Scientist: The target is an endosialidase from Eubacteriales, possibly just one domain of it: MSVVKELIRTDQDGTISFGNYELTKKTKLTDYEFKGDLYKIKTYNEITRLEKNDNLLYESVPGTAVTELDVNDTKVSYKISGNGNVSVTMGMQDDTEYRVVIDGVVAGHIKTSMGGKLSFSVELTEGKEAAVEIDVVG

The starting binder is a nanobody: QVQLQESGGGLVQAGGSLRLSCVASGRISSDDAFVWFRQAPGKERKFVAAITDDITVYAESVKGRFTISRDNAKNTVHLQMNSLKPEDTAVYYCHSIDLESFDEYWGKGTQVTVSS

Both are numbered sequentially along the chain, without an antibody numbering scheme. How does the nanobody sit?

Colleague: The structures and binding effects here, however believable, are computed rather than measured. The nanobody lies mostly against the target's strands. In CDR3, L99 rests on the target's I47 and E59, and F102 nestles among its K26, K42, Y44 and I47. In CDR2, I55 and V57 cover the target around S87, while D31 in CDR1 forms a salt bridge with its K117. The framework joins in, with F37 against the target's E46, F47 against P62, and K63 paired with E123.

Scientist: What does A50F+L99Q do?

Colleague: It is predicted to impair binding. A50 in CDR2 only grazes the target's V61, and L99 supplies a nonpolar contact with its I47. Phenylalanine may crowd the first spot and glutamine may be too polar for the second, but the mutant has no reliable pose to check.

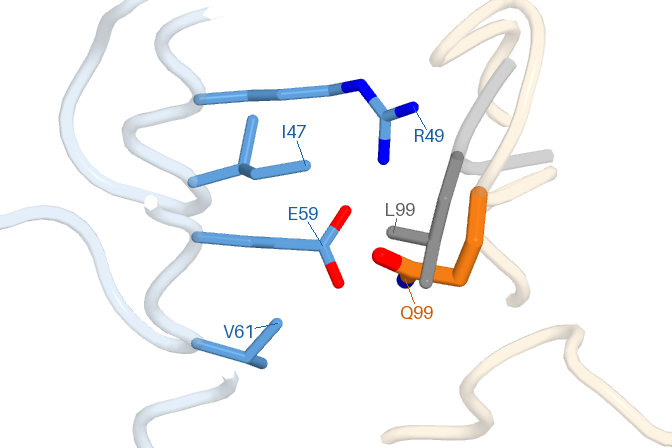
L99Q laid onto the earlier pose near the target's I47, R49, E59 and V61, with the old side chain gray, the new one orange and target residues blue. In every panel, a dashed line is a polar contact in that particular model; some don't hold up in repeat predictions, and the text doesn't count them.

Scientist: And L99P alone?

Colleague: That is predicted to improve binding, and it becomes the current lead. Proline keeps the backbone hydrogen bond to the target's R49 and the contact with E59, and leans on R49 instead of I47. Its ring restricts the backbone, so it may hold CDR3 in a suitable shape.

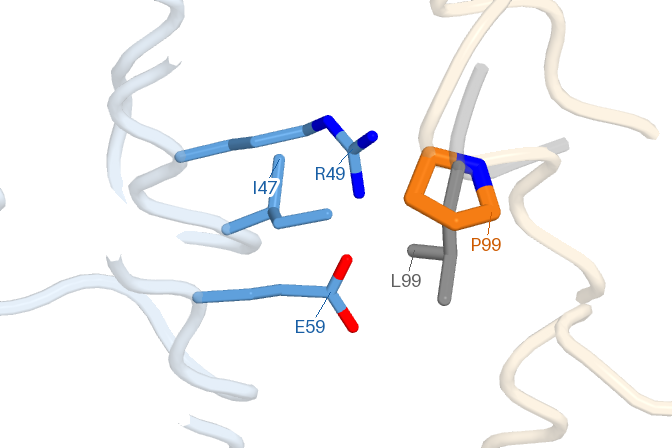
L99P beside the target's I47, R49 and E59.

Scientist: How does D53N+V57A+F102I compare?

Colleague: It is a far poorer predicted binder, with no dependable pose. D53 hardly reaches the target, but V57 covers its N85, V86 and S87, and F102 fills a broad patch. Shrinking both probably sacrifices buried surface.

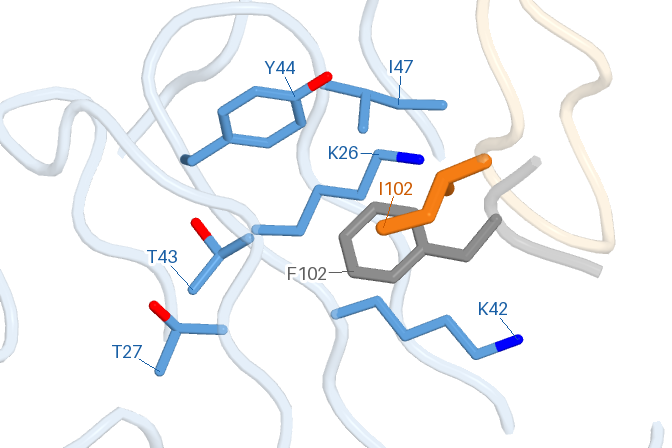
F102I among the target's K26, T27, K42, T43, Y44 and I47.

Scientist: What about D31W+V35W+H95R?

Colleague: The combination is predicted to be very harmful. It removes D31's salt bridge to the target's K117, replaces H95, which hydrogen-bonds to its E46, and adds bulk at V35 beside its V61. Arginine could in principle pair with E46, but three larger side chains may not fit, and no credible pose emerges.

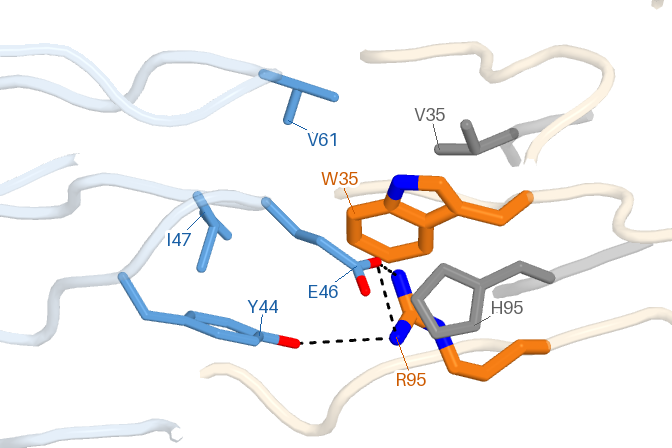
H95R and V35W near the target's Y44, E46, I47 and V61.

Scientist: What happens with T52Q+I97K?

Colleague: They are predicted to impair binding severely. T52 in CDR2 hydrogen-bonds to the target's S87, and I97 in CDR3 brushes its E46 and I47. Long polar replacements could be hard to bury there, though their placement is uncertain.

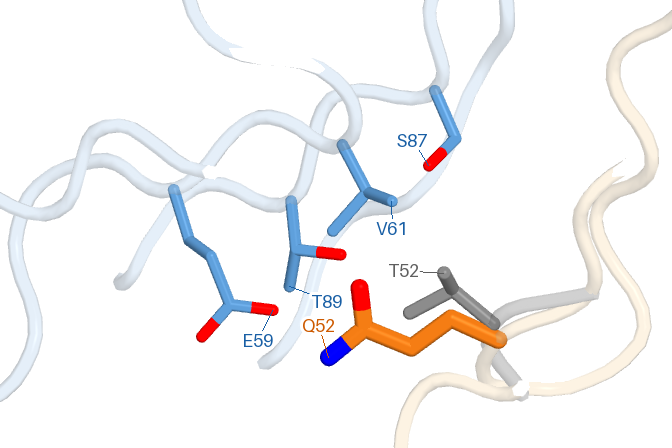
T52Q laid onto the earlier pose near the target's E59, V61, S87 and T89.

Scientist: And V35Q+S101T?

Colleague: This mutant is a much poorer predicted binder, again without a trustworthy pose. V35 only skims the target's V61, and S101 its K42, so the contacts explain little. Glutamine might disturb a nonpolar spot on the nanobody's own surface.

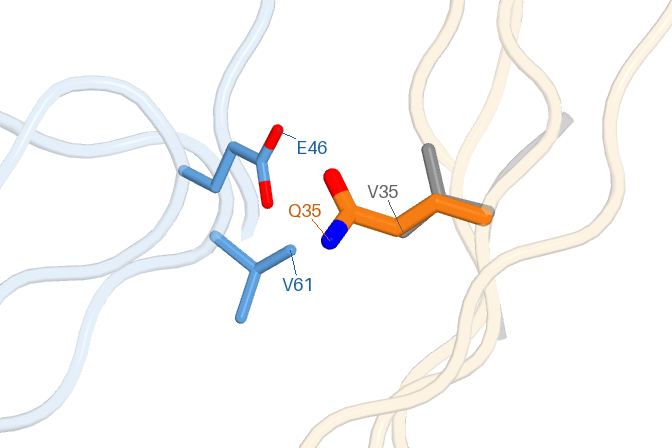
V35Q near the target's E46 and V61.

Scientist: What comes of I55V+E104D?

Colleague: The pair is predicted to be helpful, and both mutations enter the current lead. V55 still covers the target's S87, S119 and F120, giving up S121. D104 keeps the glutamate's salt bridge to the target's K26 and hydrogen bond to Y44, though it remains near the like-charged E46. The binder's I97 also settles against the target's I47, and F102 reaches T27. Shorter side chains with the same chemistry may allow a closer fit, but neither can take the credit alone.

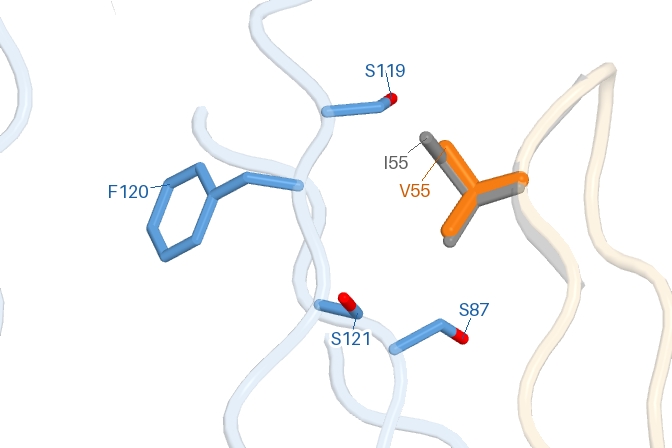
I55V beside the target's S87, S119, F120 and S121.

Scientist: How does D31V+T56Y+E100W fare?

Colleague: It is predicted to be harmful. V31 loses the salt bridge to the target's K117, Y56 finds no lasting partner, and W100 only brushes its R49 and G115, whereas E100 makes a backbone hydrogen bond to K42. The nanobody shifts and gains a salt bridge from its R45 to the target's E46, apparently too little to compensate.

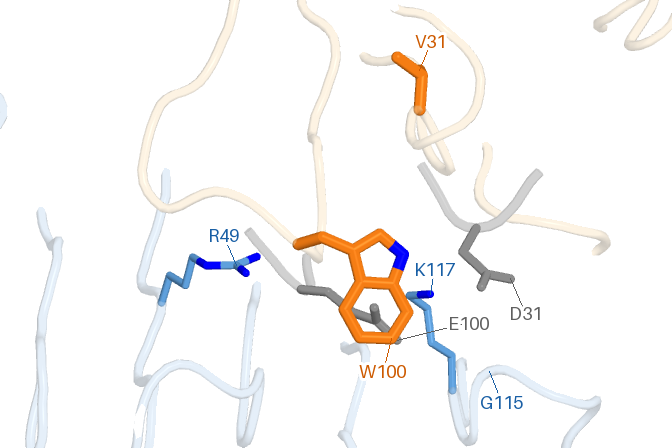
E100W and D31V near the target's R49, G115 and K117, with the old binder laid onto the new pose.

Scientist: What about T52D+D53Y+D104K?

Colleague: It is a far poorer predicted binder, and its pose is unresolved. Lysine at 104 might suit the target's E46, but it would turn the attraction to K26 into repulsion. The mutant also puts a charge where T52 meets the target's S87, and a large ring at 53, so the blame could be shared.

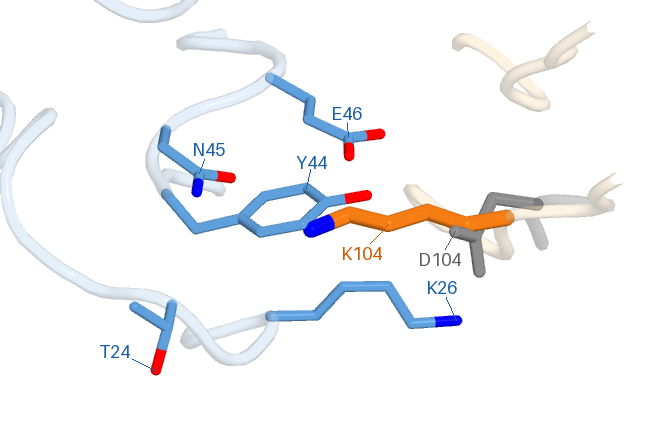
D104K laid onto the earlier pose near the target's T24, K26, Y44, N45 and E46.

Scientist: And D54E?

Colleague: It is predicted to be harmless, with no clear gain, so the current lead keeps D54. Neither acid makes lasting contact with the target from this CDR2 position. The binder's F102 loses touch with the target's T27, at no evident cost.

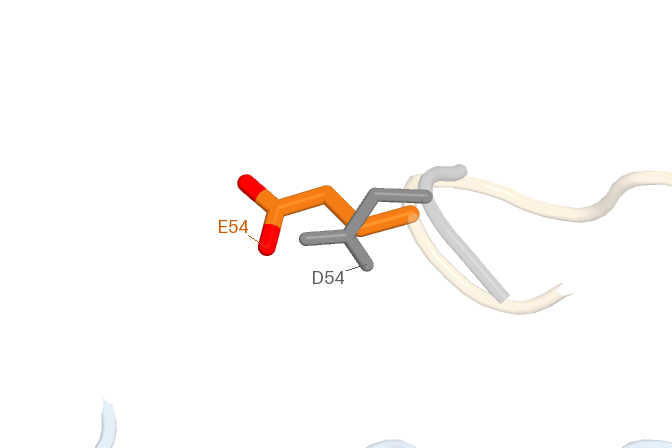
D54E, with no target residue close enough to be drawn.

Scientist: What does D31Q+A50M+F102Y do?

Colleague: It is predicted to impair binding greatly, leaving no convincing pose. Glutamine cannot keep the salt bridge to the target's K117, and methionine adds bulk near its V61. Tyrosine keeps the ring at 102 but adds a hydroxyl in close surroundings. Any of these could be responsible.

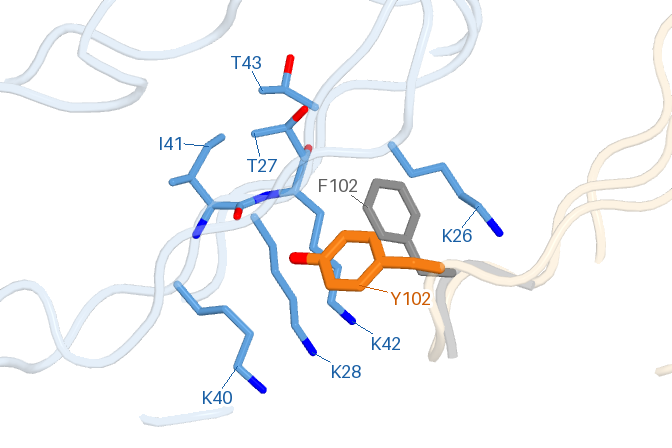
F102Y laid onto the earlier pose near the target's K26, T27, K28, K40, I41, K42 and T43.

Scientist: How about E100A+D103Q?

Colleague: That is predicted to be very harmful. Position 100 loses its backbone hydrogen bond to the target's K42, and 103 goes from grazing its K26 to grazing K42. The nanobody shifts, pulling A33 off the target's V61 and V55 off S87. Alanine has the same backbone atoms, so the effect is probably indirect, perhaps from removing two negative charges near the target's lysines.

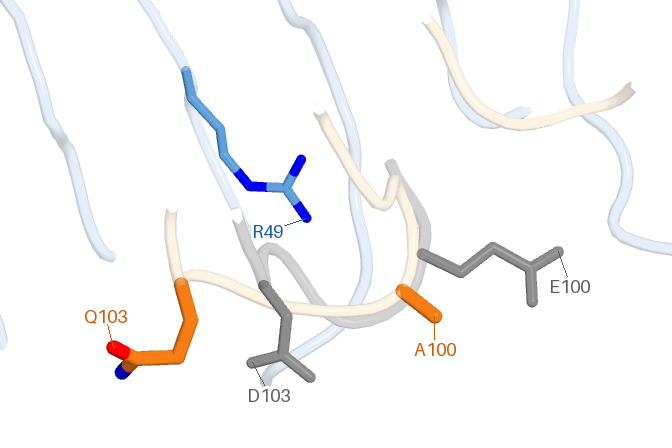
E100A and D103Q with the target's R49, the old binder laid onto the new pose.

Scientist: And V55F+D104N?

Colleague: It makes a much poorer predicted binder that cannot be placed reliably. Phenylalanine may be too large where valine lies against the target's S87, S119 and F120. Asparagine avoids the like charge of the target's E46, but forfeits the salt bridge to K26.

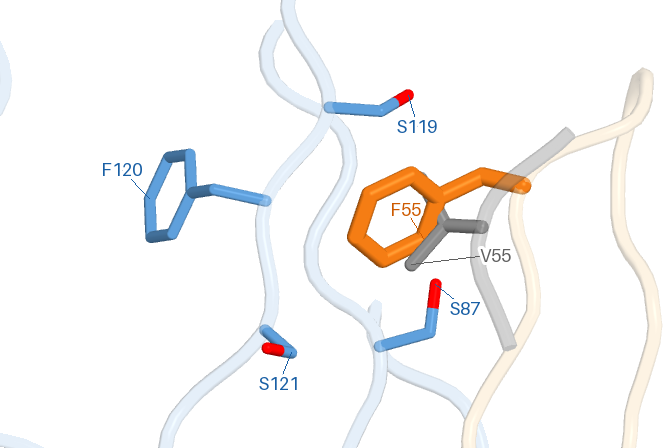
V55F beside the target's S87, S119, F120 and S121.

Scientist: What is the outcome for T52P+D53E?

Colleague: They are predicted to impair binding. P52 trades the hydrogen bond to the target's S87 for close contact with V61 and S87, and E53 reaches a salt bridge with its K117. However, the binder's A33 leaves V61, V55 leaves S87, and F102 leaves T27. Proline may distort CDR2, and a new salt bridge is no guarantee of a gain.

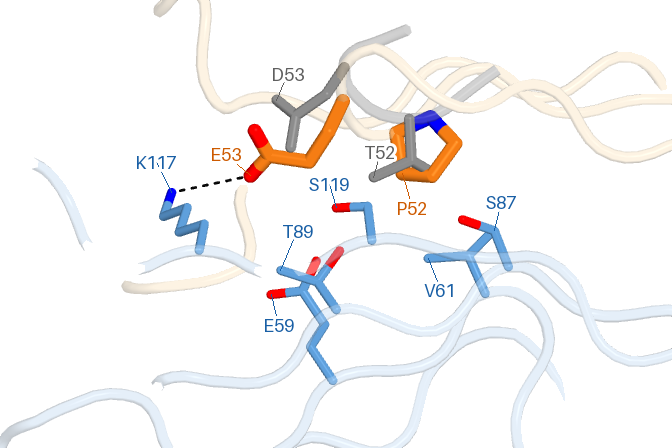
T52P and D53E near the target's E59, V61, S87, T89, K117 and S119.

Scientist: What about V35L+V55S+F102K?

Colleague: This is predicted to be highly harmful, with no settled pose. Leucine enlarges position 35 near the target's V61, serine offers less nonpolar surface to its F120, and lysine replaces a well-embedded ring with a positive charge beside its K26 and K42. That last mutation looks especially costly, though it is not isolated.

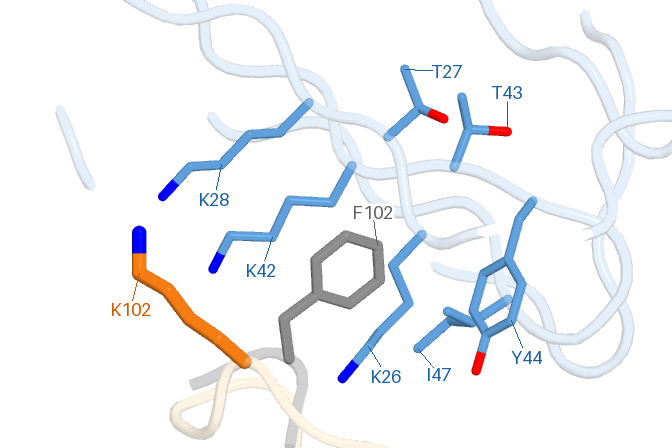
F102K laid onto the earlier pose near the target's K26, T27, K28, K42, T43, Y44 and I47.

Scientist: And T52V+D53G+D103E?

Colleague: This is a better predicted binder and becomes the current lead. Valine is about threonine's size but nonpolar, and it lies against the target's V61 and S87, so the old hydrogen bond seems dispensable. Proline makes those contacts too, but here A33 keeps its hold on V61. G53 makes no lasting contact and may let the loop relax, while E103 keeps its charge and still skims the target's K26. Their separate shares are unknown.

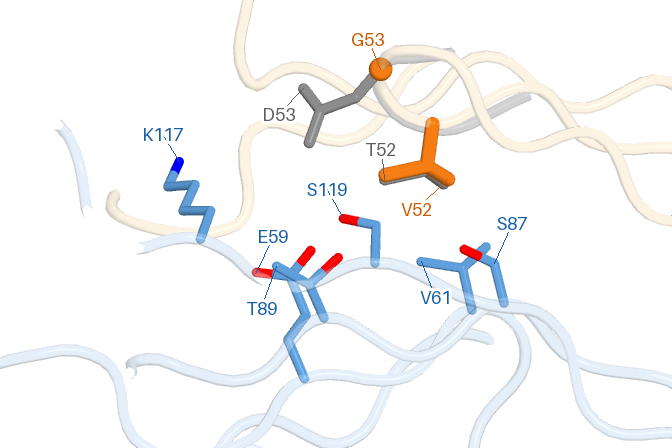
T52V and D53G near the target's E59, V61, S87, T89, K117 and S119.

Scientist: How does A50F+V57L+F102D do?

Colleague: It is predicted to impair binding drastically, and no reliable pose is found. Larger residues at 50 and 57 may crowd the target's V61 and its N85 to S87 stretch. Aspartate at 102 could attract the target's lysines, but cannot cover Y44 and I47 as a ring does.

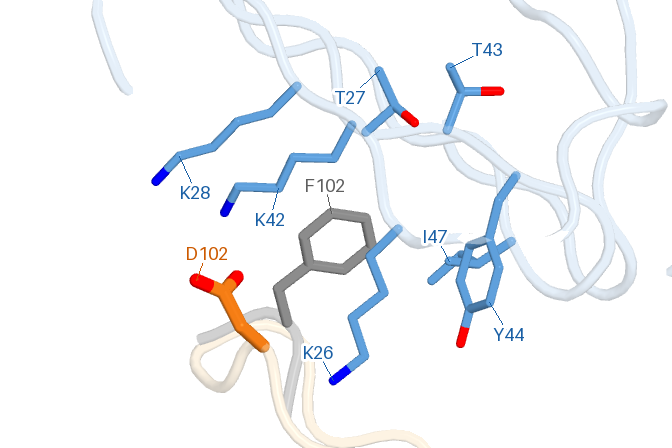
F102D laid onto the earlier pose near the target's K26, T27, K28, K42, T43, Y44 and I47.

Scientist: What about S30P+D32N+F34M?

Colleague: It is predicted to improve binding, and the current lead takes all three. None of these CDR1 positions makes lasting contact with the target, before or after. CDR3 nevertheless adjusts: I97 meets the target's Y44, P99 moves from R49 to I47, and E100 rests against R49. The binder's E60 also loses its close approach to the target's like-charged E123. Reshaping CDR1 may reseat the nanobody, but the contacts do not show how.

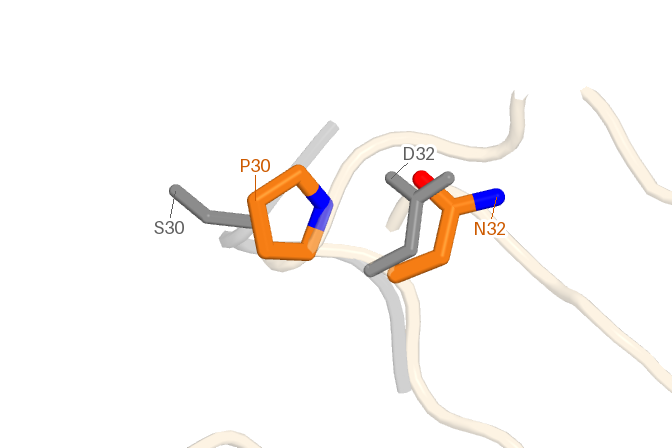
S30P and D32N, with no target residue close enough to be drawn.

Scientist: Which design is best overall?

Colleague: That one, carrying S30P+D32N+F34M+T52V+D53G+I55V+L99P+D103E+E104D. It is a far better predicted binder than the start, and its modelled interface is confident.

Its sequence is: QVQLQESGGGLVQAGGSLRLSCVASGRISPDNAMVWFRQAPGKERKFVAAIVGDVTVYAESVKGRFTISRDNAKNTVHLQMNSLKPEDTAVYYCHSIDPESFEDYWGKGTQVTVSS

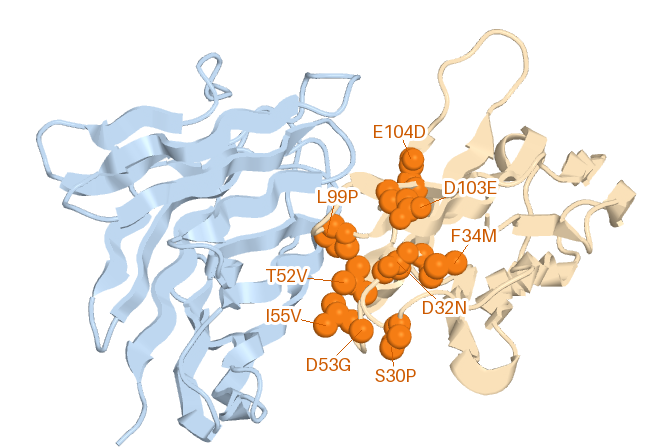
The whole final complex, with the target pale blue, the binder pale orange and side chains that differ from the start as orange spheres.

Scientist: So what does this target want from a binder?

Colleague: In CDR3, the predictions favor phenylalanine at 102 among the target's K26, K42, Y44 and I47, and proline at 99 against its I47 and E59, the only gain traced to a single mutation. In CDR2, they favor compact nonpolar side chains, with valines at 52, 55 and 57 spanning the target's V61, N85 to S87, S119 and F120.

They also favor keeping the charged partners: the binder's D31 with the target's K117, D104 with K26, and K63 with E123, along with acids at 100 and 103. H95 holds the target's E46, and the framework's F37, F47 and W106 add aromatic cover around its E46 and P62, although the framework is never varied.

The predictions count against larger side chains at 35 and 50, a ring at 55, replacing F102, and removing the acids that face the target's lysines. Those warnings all come from combined mutations, so each is tentative. What they favor overall is a close fit from modest side chains, with charges matched to the target's.